# Trying side-chain replacements in a nanobody against an ArpU family regulator

The starting design is a 112-residue nanobody modelled against a largely helical surface of a Clostridium phage transcriptional regulator of the ArpU family.

Target sequence: MDYIREATEYLKSYSYLKGEEKELEEKIQEIEEELLNVKEIHYSDMPTGSNRNRPDDELVNTIFRLDKCKNKLDSMREDMKKIVLSLNKLPPYERDVLTYYYIDGIRDFSLYEKLRCSERKFYSDKAKIIRKFAIQLFGIEVIY

Starting nanobody: EVQLVESGGGLVQAGGSLRLSCVASGITSDRWYIAWYRQPPGNERDWVATIVDGTIEYADSVKGRFTVSRDNAKNTLYLQMNSLEPEDTATYYCWDLLNRIWGQGTLVTVSS

A model of the two together, with the target as the first chain:
């Protein structure tokens, strides 16, 4: 298994996860507002007997959609949490190398200015740092 | 704009305790992504502890002696440091990952 490649892809995905988290939070808020409206309809309706499209069906469907969104949000937050915890275990220079390069996508000379290092030192360091990060991220045993 | 201000540093005897504070102004979320780092004299900053969305992790060197806690009403993160040793002497910093901001640091000196 190429843990370096997987760790790199995980880092690159962080920005996507952050954006999807925000969208999903907004969707959950919308569904929660729908849930209030559906509950108010049920409260104001008097029972009339059996009905094929009962308000209870809409309530159950709304609750199901809400639970599904919340579960997805929890899963995404666990992934983001793993990335952040692993990054923060690194010394600041090493963390910034990975963050600027893989998360921010910086590729020009401003990268070396921000890190106060040469291009040669940067790429040499990055190769070592991504391995450390992969070990932190996946809990890889170093027994060989 | 987020700003971090550390306080509570000082001189303490070995075996003693200190509580550091990190006041985070401008944070609008209940979800905090803040870490404590420390910089021993003449050395680079090392990770101490992190709080991420309610999860707290500690460096092995401080587990069992240091505790992170949070006061939302005061927008303050605390680092309770017990059983201090001379090796804990350092300038302690807060780091906010989301905003990529350091505090100014607070000096802790542990005398033997």
């Amino acid at each position: 298994m190429d843990y370096i490649r997987e760790a790199t892809e995980y880092l690159k995905s962080y920005s996507y996860l952050k954006g999807e988290e925000k969208e999903l939070e907004e969707k959950i808020q919308e569904i929660e507002e729908e849930l209030l409206n559906v509950k108010e309809i049920h409260y104001s309706d008097m029972p009339t007997g059996s009905n094929r499209n009962r308000p209870d069906d809409e309530l159950v469907n709304t609750i199901f959609r809400l639970d599904k969104c919340k579960n997805k949000l929890d899963s995404m937050r666990e992934d983001m949490k793993k990335i952040v915890l692993s990054l923060n275990k690194l010394p600041p220079y090493e963390r910034d190398v990975l963050t600027y390069y893989y998360i921010d996508g910086i590729r020009d000379f401003s990268l070396y200015e921000k890190l106060r290092c040469s291009e040669r030192k940067f790429y040499s360091d990055k190769a070592k740092i991504i391995r450390k990060f992969a070990i932190q991220l996946f809990g890889i045993e170093v027994i060989y | 704009e987020v700003q971090l201000v550390e306080s509570g540093g000082g001189l303490v005897q070995a075996g003693g305790s200190l509580r550091l504070s990190c006041v985070a102004s401008g944070i609008t979320s209940d979800r905090w992504y803040i870490a404590w780092y420390r910089q021993p004299p003449g050395n680079e900053r090392d990770w101490v502890a992190t709080i991420v969305d309610g999860t707290i992790e500690y460096a092995d060197s401080v587990k069992g002696r240091f505790t992170v806690s949070r006061d939302n009403a005061k927008n303050t993160l605390y680092l309770q440091m017990n059983s201090l040793e001379p090796e804990d002497t350092a300038t302690y910093y807060c780091w906010d990952l989301l905003n990529r901001i350091w505090g100014q640091g607070t000096l802790v000196t542990v005398s033997s």

Residues are numbered sequentially along each chain, not by an antibody scheme. All structures and effects on binding here are computed, not measured.

The nanobody's CDR2 rests on target K81, V84 and L85, while framework residues Y37, R45, W47 and W102 cover the target stretch from N88 to P92. CDR1 reaches target E21, R77 and V84, and CDR3 meets target V84, R95, T99 and D104. Each trial alters the working design, meaning the best one so far.

## Trial 1: R100->P

Binder R100, in CDR3, lies against target T99 and forms a salt bridge with target D104. The predicted consequence of R100->P for complex formation is a large loss.

The variant has no reliable pose. Proline removes the charge and restricts the backbone, and either could be responsible.

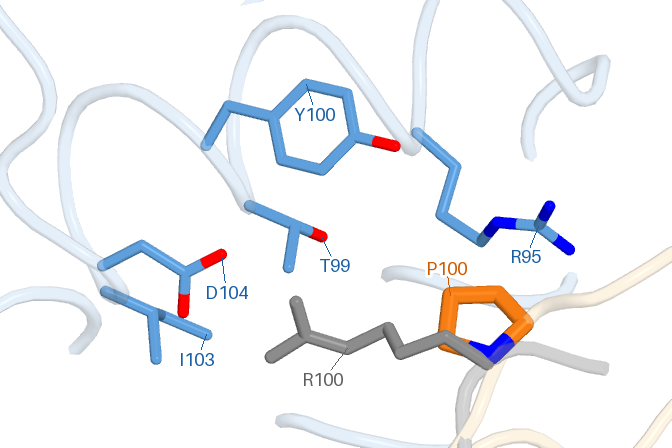
R100->P laid onto the earlier pose, with the old side chain gray, the new one orange, and target R95, T99, Y100, I103 and D104 blue. These views use one predicted model apiece and draw its polar contacts as dashes; some don't hold up in repeat predictions, and the text doesn't count them.

## Trial 2: V52->L

Binder V52, in CDR2, nestles among target K81, V84 and L85. The computed binding call for V52->L is a large loss.

The binder can no longer be placed with confidence. Leucine is also hydrophobic but reaches farther, which suggests there is little spare room against this helix.

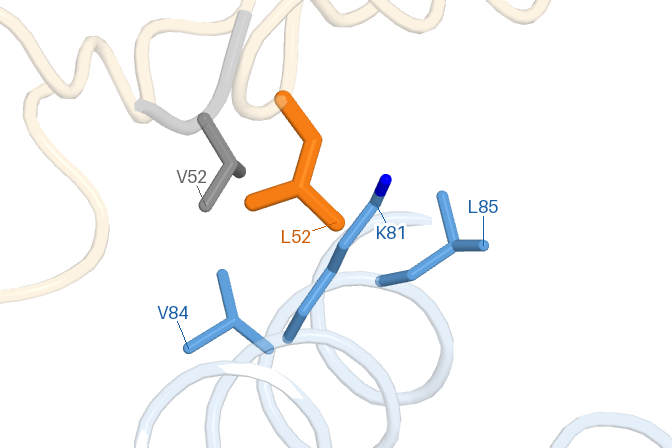
V52->L beside target K81, V84 and L85.

## Trial 3: W95->D and R100->Q

In CDR3, binder W95 rests on target R95, while binder R100 meets target T99 and D104. Under W95->D and R100->Q, the interface is expected to become weaker.

The new aspartate pairs with target R95, but the glutamine only grazes target R95 and T99, and the bridge to D104 disappears. Binder Y37 trades hydrogen bonds to target L90 and R95 for another to N88. The new contacts apparently fail to repay the losses, though neither replacement can be blamed alone.

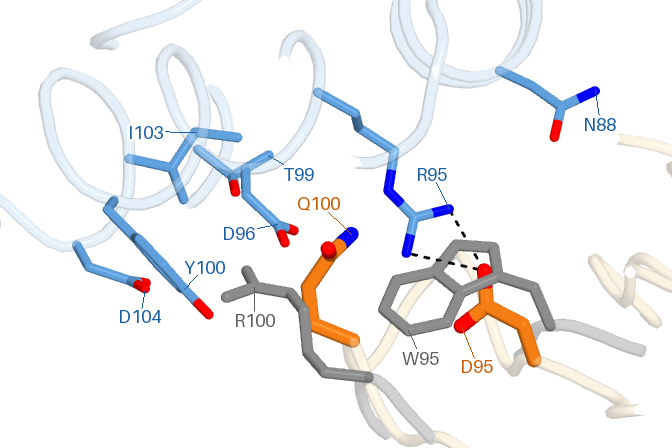
W95->D and R100->Q with target residues including R95, T99 and D104.

## Trial 4: Y33->F

Binder Y33, in CDR1, leans on target V84. Applied to this binder, Y33->F is predicted to be detrimental to binding.

Phenylalanine keeps that contact, but binder T50 loses its packing with target L85, as does binder R100 with target T99. The missing hydroxyl may matter indirectly, through how the binder settles.

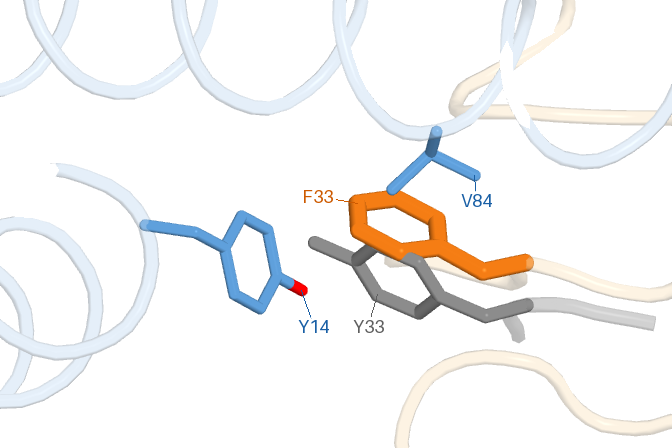
Y33->F near target Y14 and V84.

## Trial 5: R31->E and L98->W

Binder R31, in CDR1, pairs with target E21, lies against R77 and sits near the like charges of both R77 and K18. Binder L98, in CDR3, just brushes target Y14 and K18. In predicted binding, R31->E with L98->W makes the binder inferior to the working design.

No dependable pose emerges. Glutamate might repel target E21, or tryptophan might be too bulky.

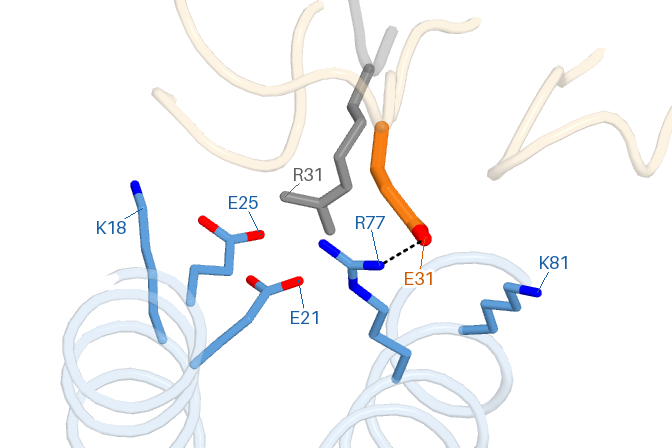
R31->E among target K18, E21, E25, R77 and K81.

## Trial 6: R31->Y and T50->V

Binder R31 contacts target E21 and R77, and binder T50, in CDR2, touches target L85 and N88. For modelled complex formation, R31->Y with T50->V makes little difference.

Tyrosine finds no lasting partner, while valine keeps threonine's contacts. Binder W95 and L97 gain contacts with target N88, and binder W47 bonds to the backbone of target K89, though some packing is lost elsewhere. These shifts may offset the missing salt bridge. The pair is not kept.

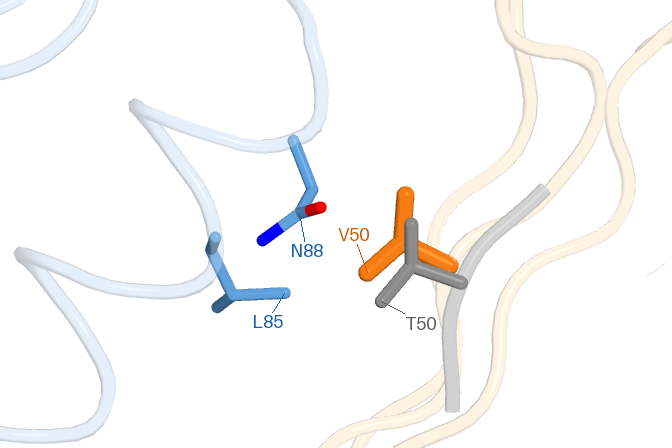
T50->V beside target L85 and N88.

## Trial 7: V52->I

Isoleucine adds one carbon to binder V52, where CDR2 meets target K81, V84 and L85. The computed call for V52->I is a large loss of binding.

Again there is no trustworthy pose. Isoleucine retains valine's branching near the backbone, so extra size is the likeliest problem it shares with leucine.

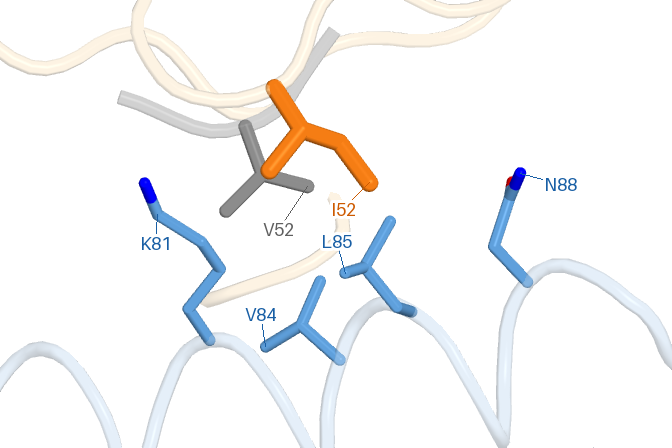
V52->I with target K81, V84, L85 and N88.

## Trial 8: Y33->K

A flexible, charged chain replaces the ring of binder Y33, which contacts target V84. Under Y33->K, the interface is expected to be about as strong as before.

Lysine still lies against V84, while binder Y37 loses its hydrogen bond to the target L90 backbone. Unlike phenylalanine, lysine and tyrosine both have polar tips, which may be what suits this position. The working design keeps tyrosine.

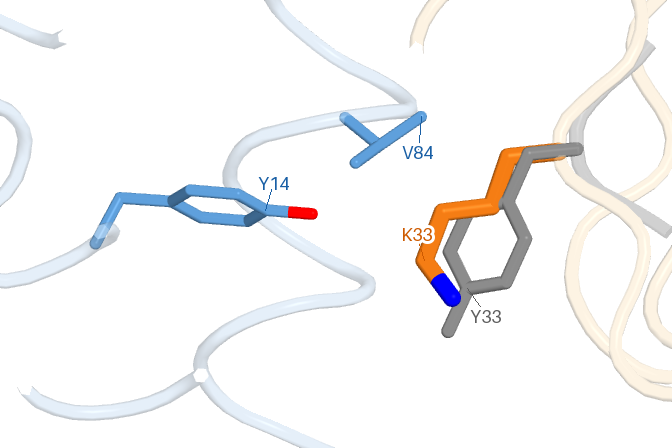
Y33->K near target Y14 and V84.

## Trial 9: G54->D

Binder G54, in CDR2, has no consistent contact with the target. Applied here, G54->D is predicted to benefit binding, and it enters the working design.

Aspartate makes no consistent contact either, and binder Y37 loses its bond to the target L90 backbone, so contacts do not explain the gain. A steadier loop or long-range attraction to the target's lysines is possible.

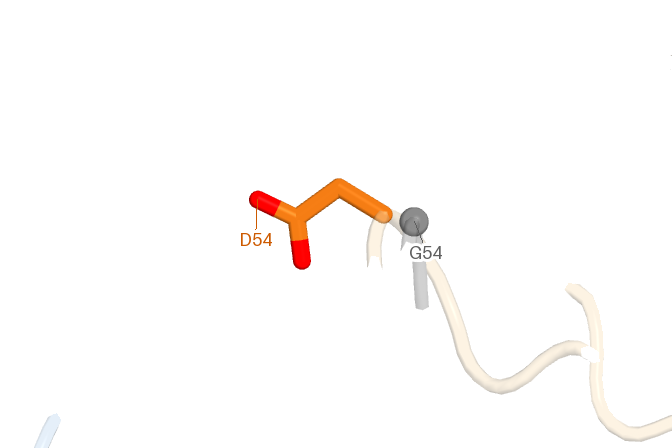
G54->D, with no target residue close enough to draw.

## Trial 10: I34->M

Binder I34, in CDR1, has no regular partner on the target. In predicted binding, I34->M leaves the binder inferior to the working design.

Methionine gains no partner, and neighbouring binder A35 loses contact with target N88. Altered packing within the nanobody may shift its binding face.

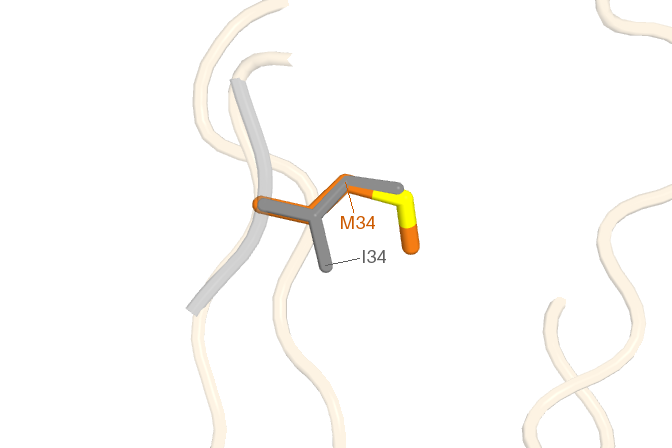
I34->M, with no target residue near enough to show.

## Trial 11: L98->R

Binder L98 sits at the fringe of the interface, skimming target Y14 and K18. The modelled consequence of L98->R for complex formation is essentially no difference.

Arginine forms a salt bridge with target E21 but brings positive charge close to K18. Attraction and repulsion plausibly cancel, and the replacement is not carried forward.

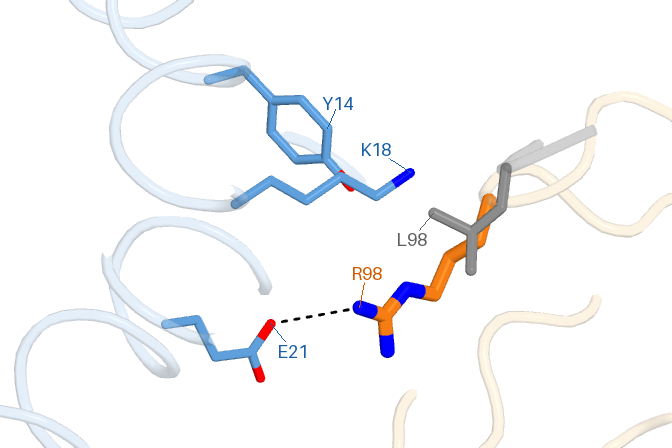
L98->R beside target Y14, K18 and E21.

## Trial 12: R31->L and T55->A

In the working design, binder R31 bridges to target E21 and E25 and rests on R77. Binder T55, in CDR2, both touches and hydrogen-bonds to target K81. The computed binding call for R31->L with T55->A is a large loss.

The variant's placement is uncertain. Removing polar contacts from two loops at once probably costs too much, but their shares cannot be separated.

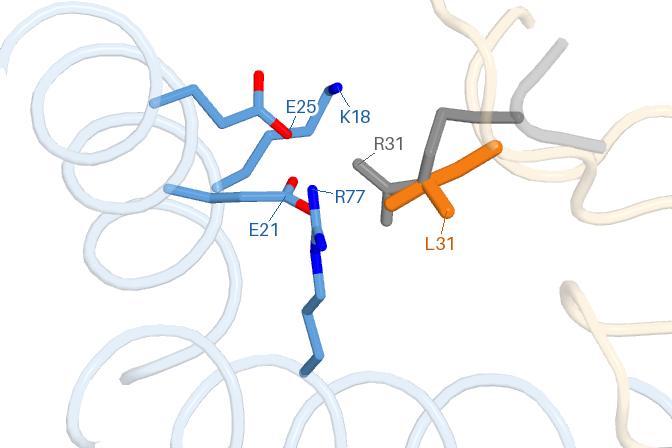
R31->L among target K18, E21, E25 and R77.

## Trial 13: R31->Q and E57->D

Binder R31 pairs with target E21 and E25, while binder E57, in CDR2, lies along target L85 and pairs with K89. Under R31->Q and E57->D, the interface is expected to weaken.

Glutamine makes only a hydrogen bond to target E21. The shorter aspartate retains the bridge to target K89 but loses L85. Either reduction could account for the result.

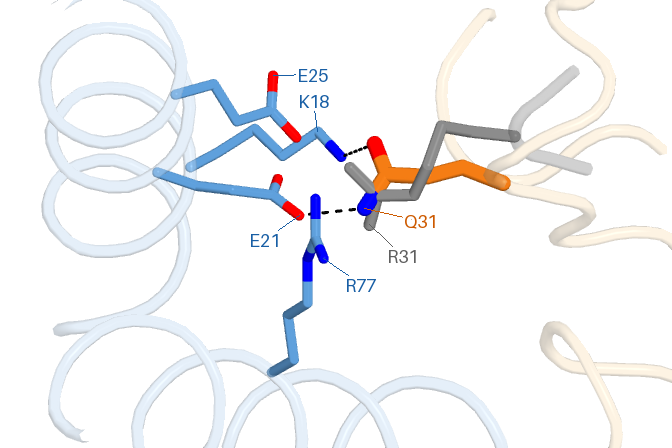
R31->Q with target K18, E21, E25 and R77.

## Trial 14: V52->P and L98->F

Binder V52 fits against target K81, V84 and L85, and binder L98 lightly meets target Y14 and K18. Applied together, V52->P and L98->F are predicted to be strongly detrimental to binding.

No convincing pose remains. The sensitivity of position 52 makes proline the likelier cause, although phenylalanine may contribute.

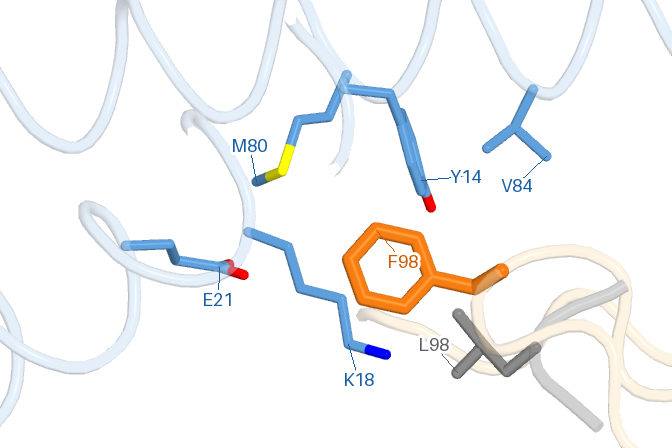
L98->F near target Y14, K18, E21, M80 and V84.

## Trial 15: L98->D and N99->H

In CDR3, binder L98 scarcely reaches target Y14 and K18, and binder N99 has no stable target contact. In predicted binding, L98->D with N99H makes the binder superior to the working design, and both are kept.

Aspartate hydrogen-bonds to target Y14 and forms a salt bridge with K18, while histidine finds no steady partner. An acid suits a neighbouring hydroxyl and amine, offering a likely explanation, but the gain belongs to the pair because neither is tried alone.

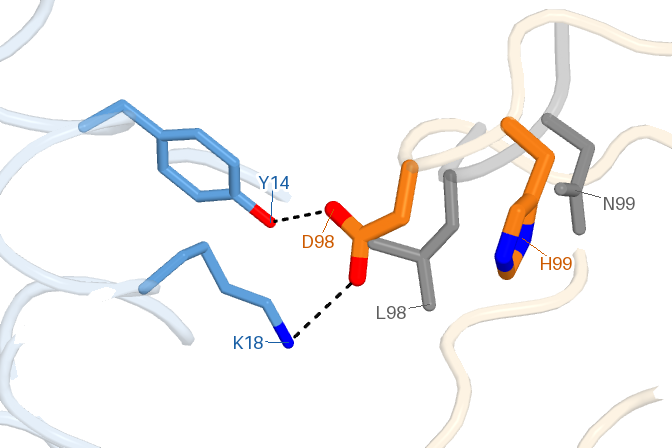
L98->D and N99->H with target Y14 and K18.

## The resulting design

The best design overall carries G54->D, L98->D and N99->H. Its predicted binding is far better than that of the start, with moderate confidence in the modelled interface.

Final nanobody: EVQLVESGGGLVQAGGSLRLSCVASGITSDRWYIAWYRQPPGNERDWVATIVDDTIEYADSVKGRFTVSRDNAKNTLYLQMNSLEPEDTATYYCWDLDHRIWGQGTLVTVSS

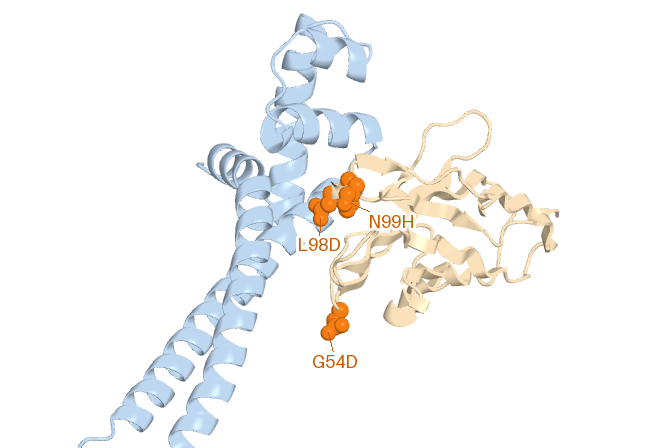
The whole final complex, with the target pale blue, the binder pale orange and the side chains that differ from the start as orange spheres.

## What this target wants from a binder

The predictions favor a close hydrophobic fit surrounded by matched polar groups. Binder V52 supplies a compact side chain against target K81, V84 and L85. Binder Y37, W47, W95 and W102 provide aromatic surface from target N88 to R95, although none is tested individually. At binder position 33, a side chain that reaches target V84 and ends in a polar group seems preferable.

Around this centre, the favored design pairs binder R31 with target E21, binder E57 with target K89, and binder R100 with target D104, while binder T55 hydrogen-bonds to target K81. R31 appears replaceable in at least one combination. The predictions also favor aspartate at binder position 54, and binder D98, alongside H99, facing target Y14 and K18.

They argue against enlarging binder V52 and against phenylalanine at 33, methionine at 34 or proline at 100. They also give no reason to add a salt bridge that places the new charge beside a like one.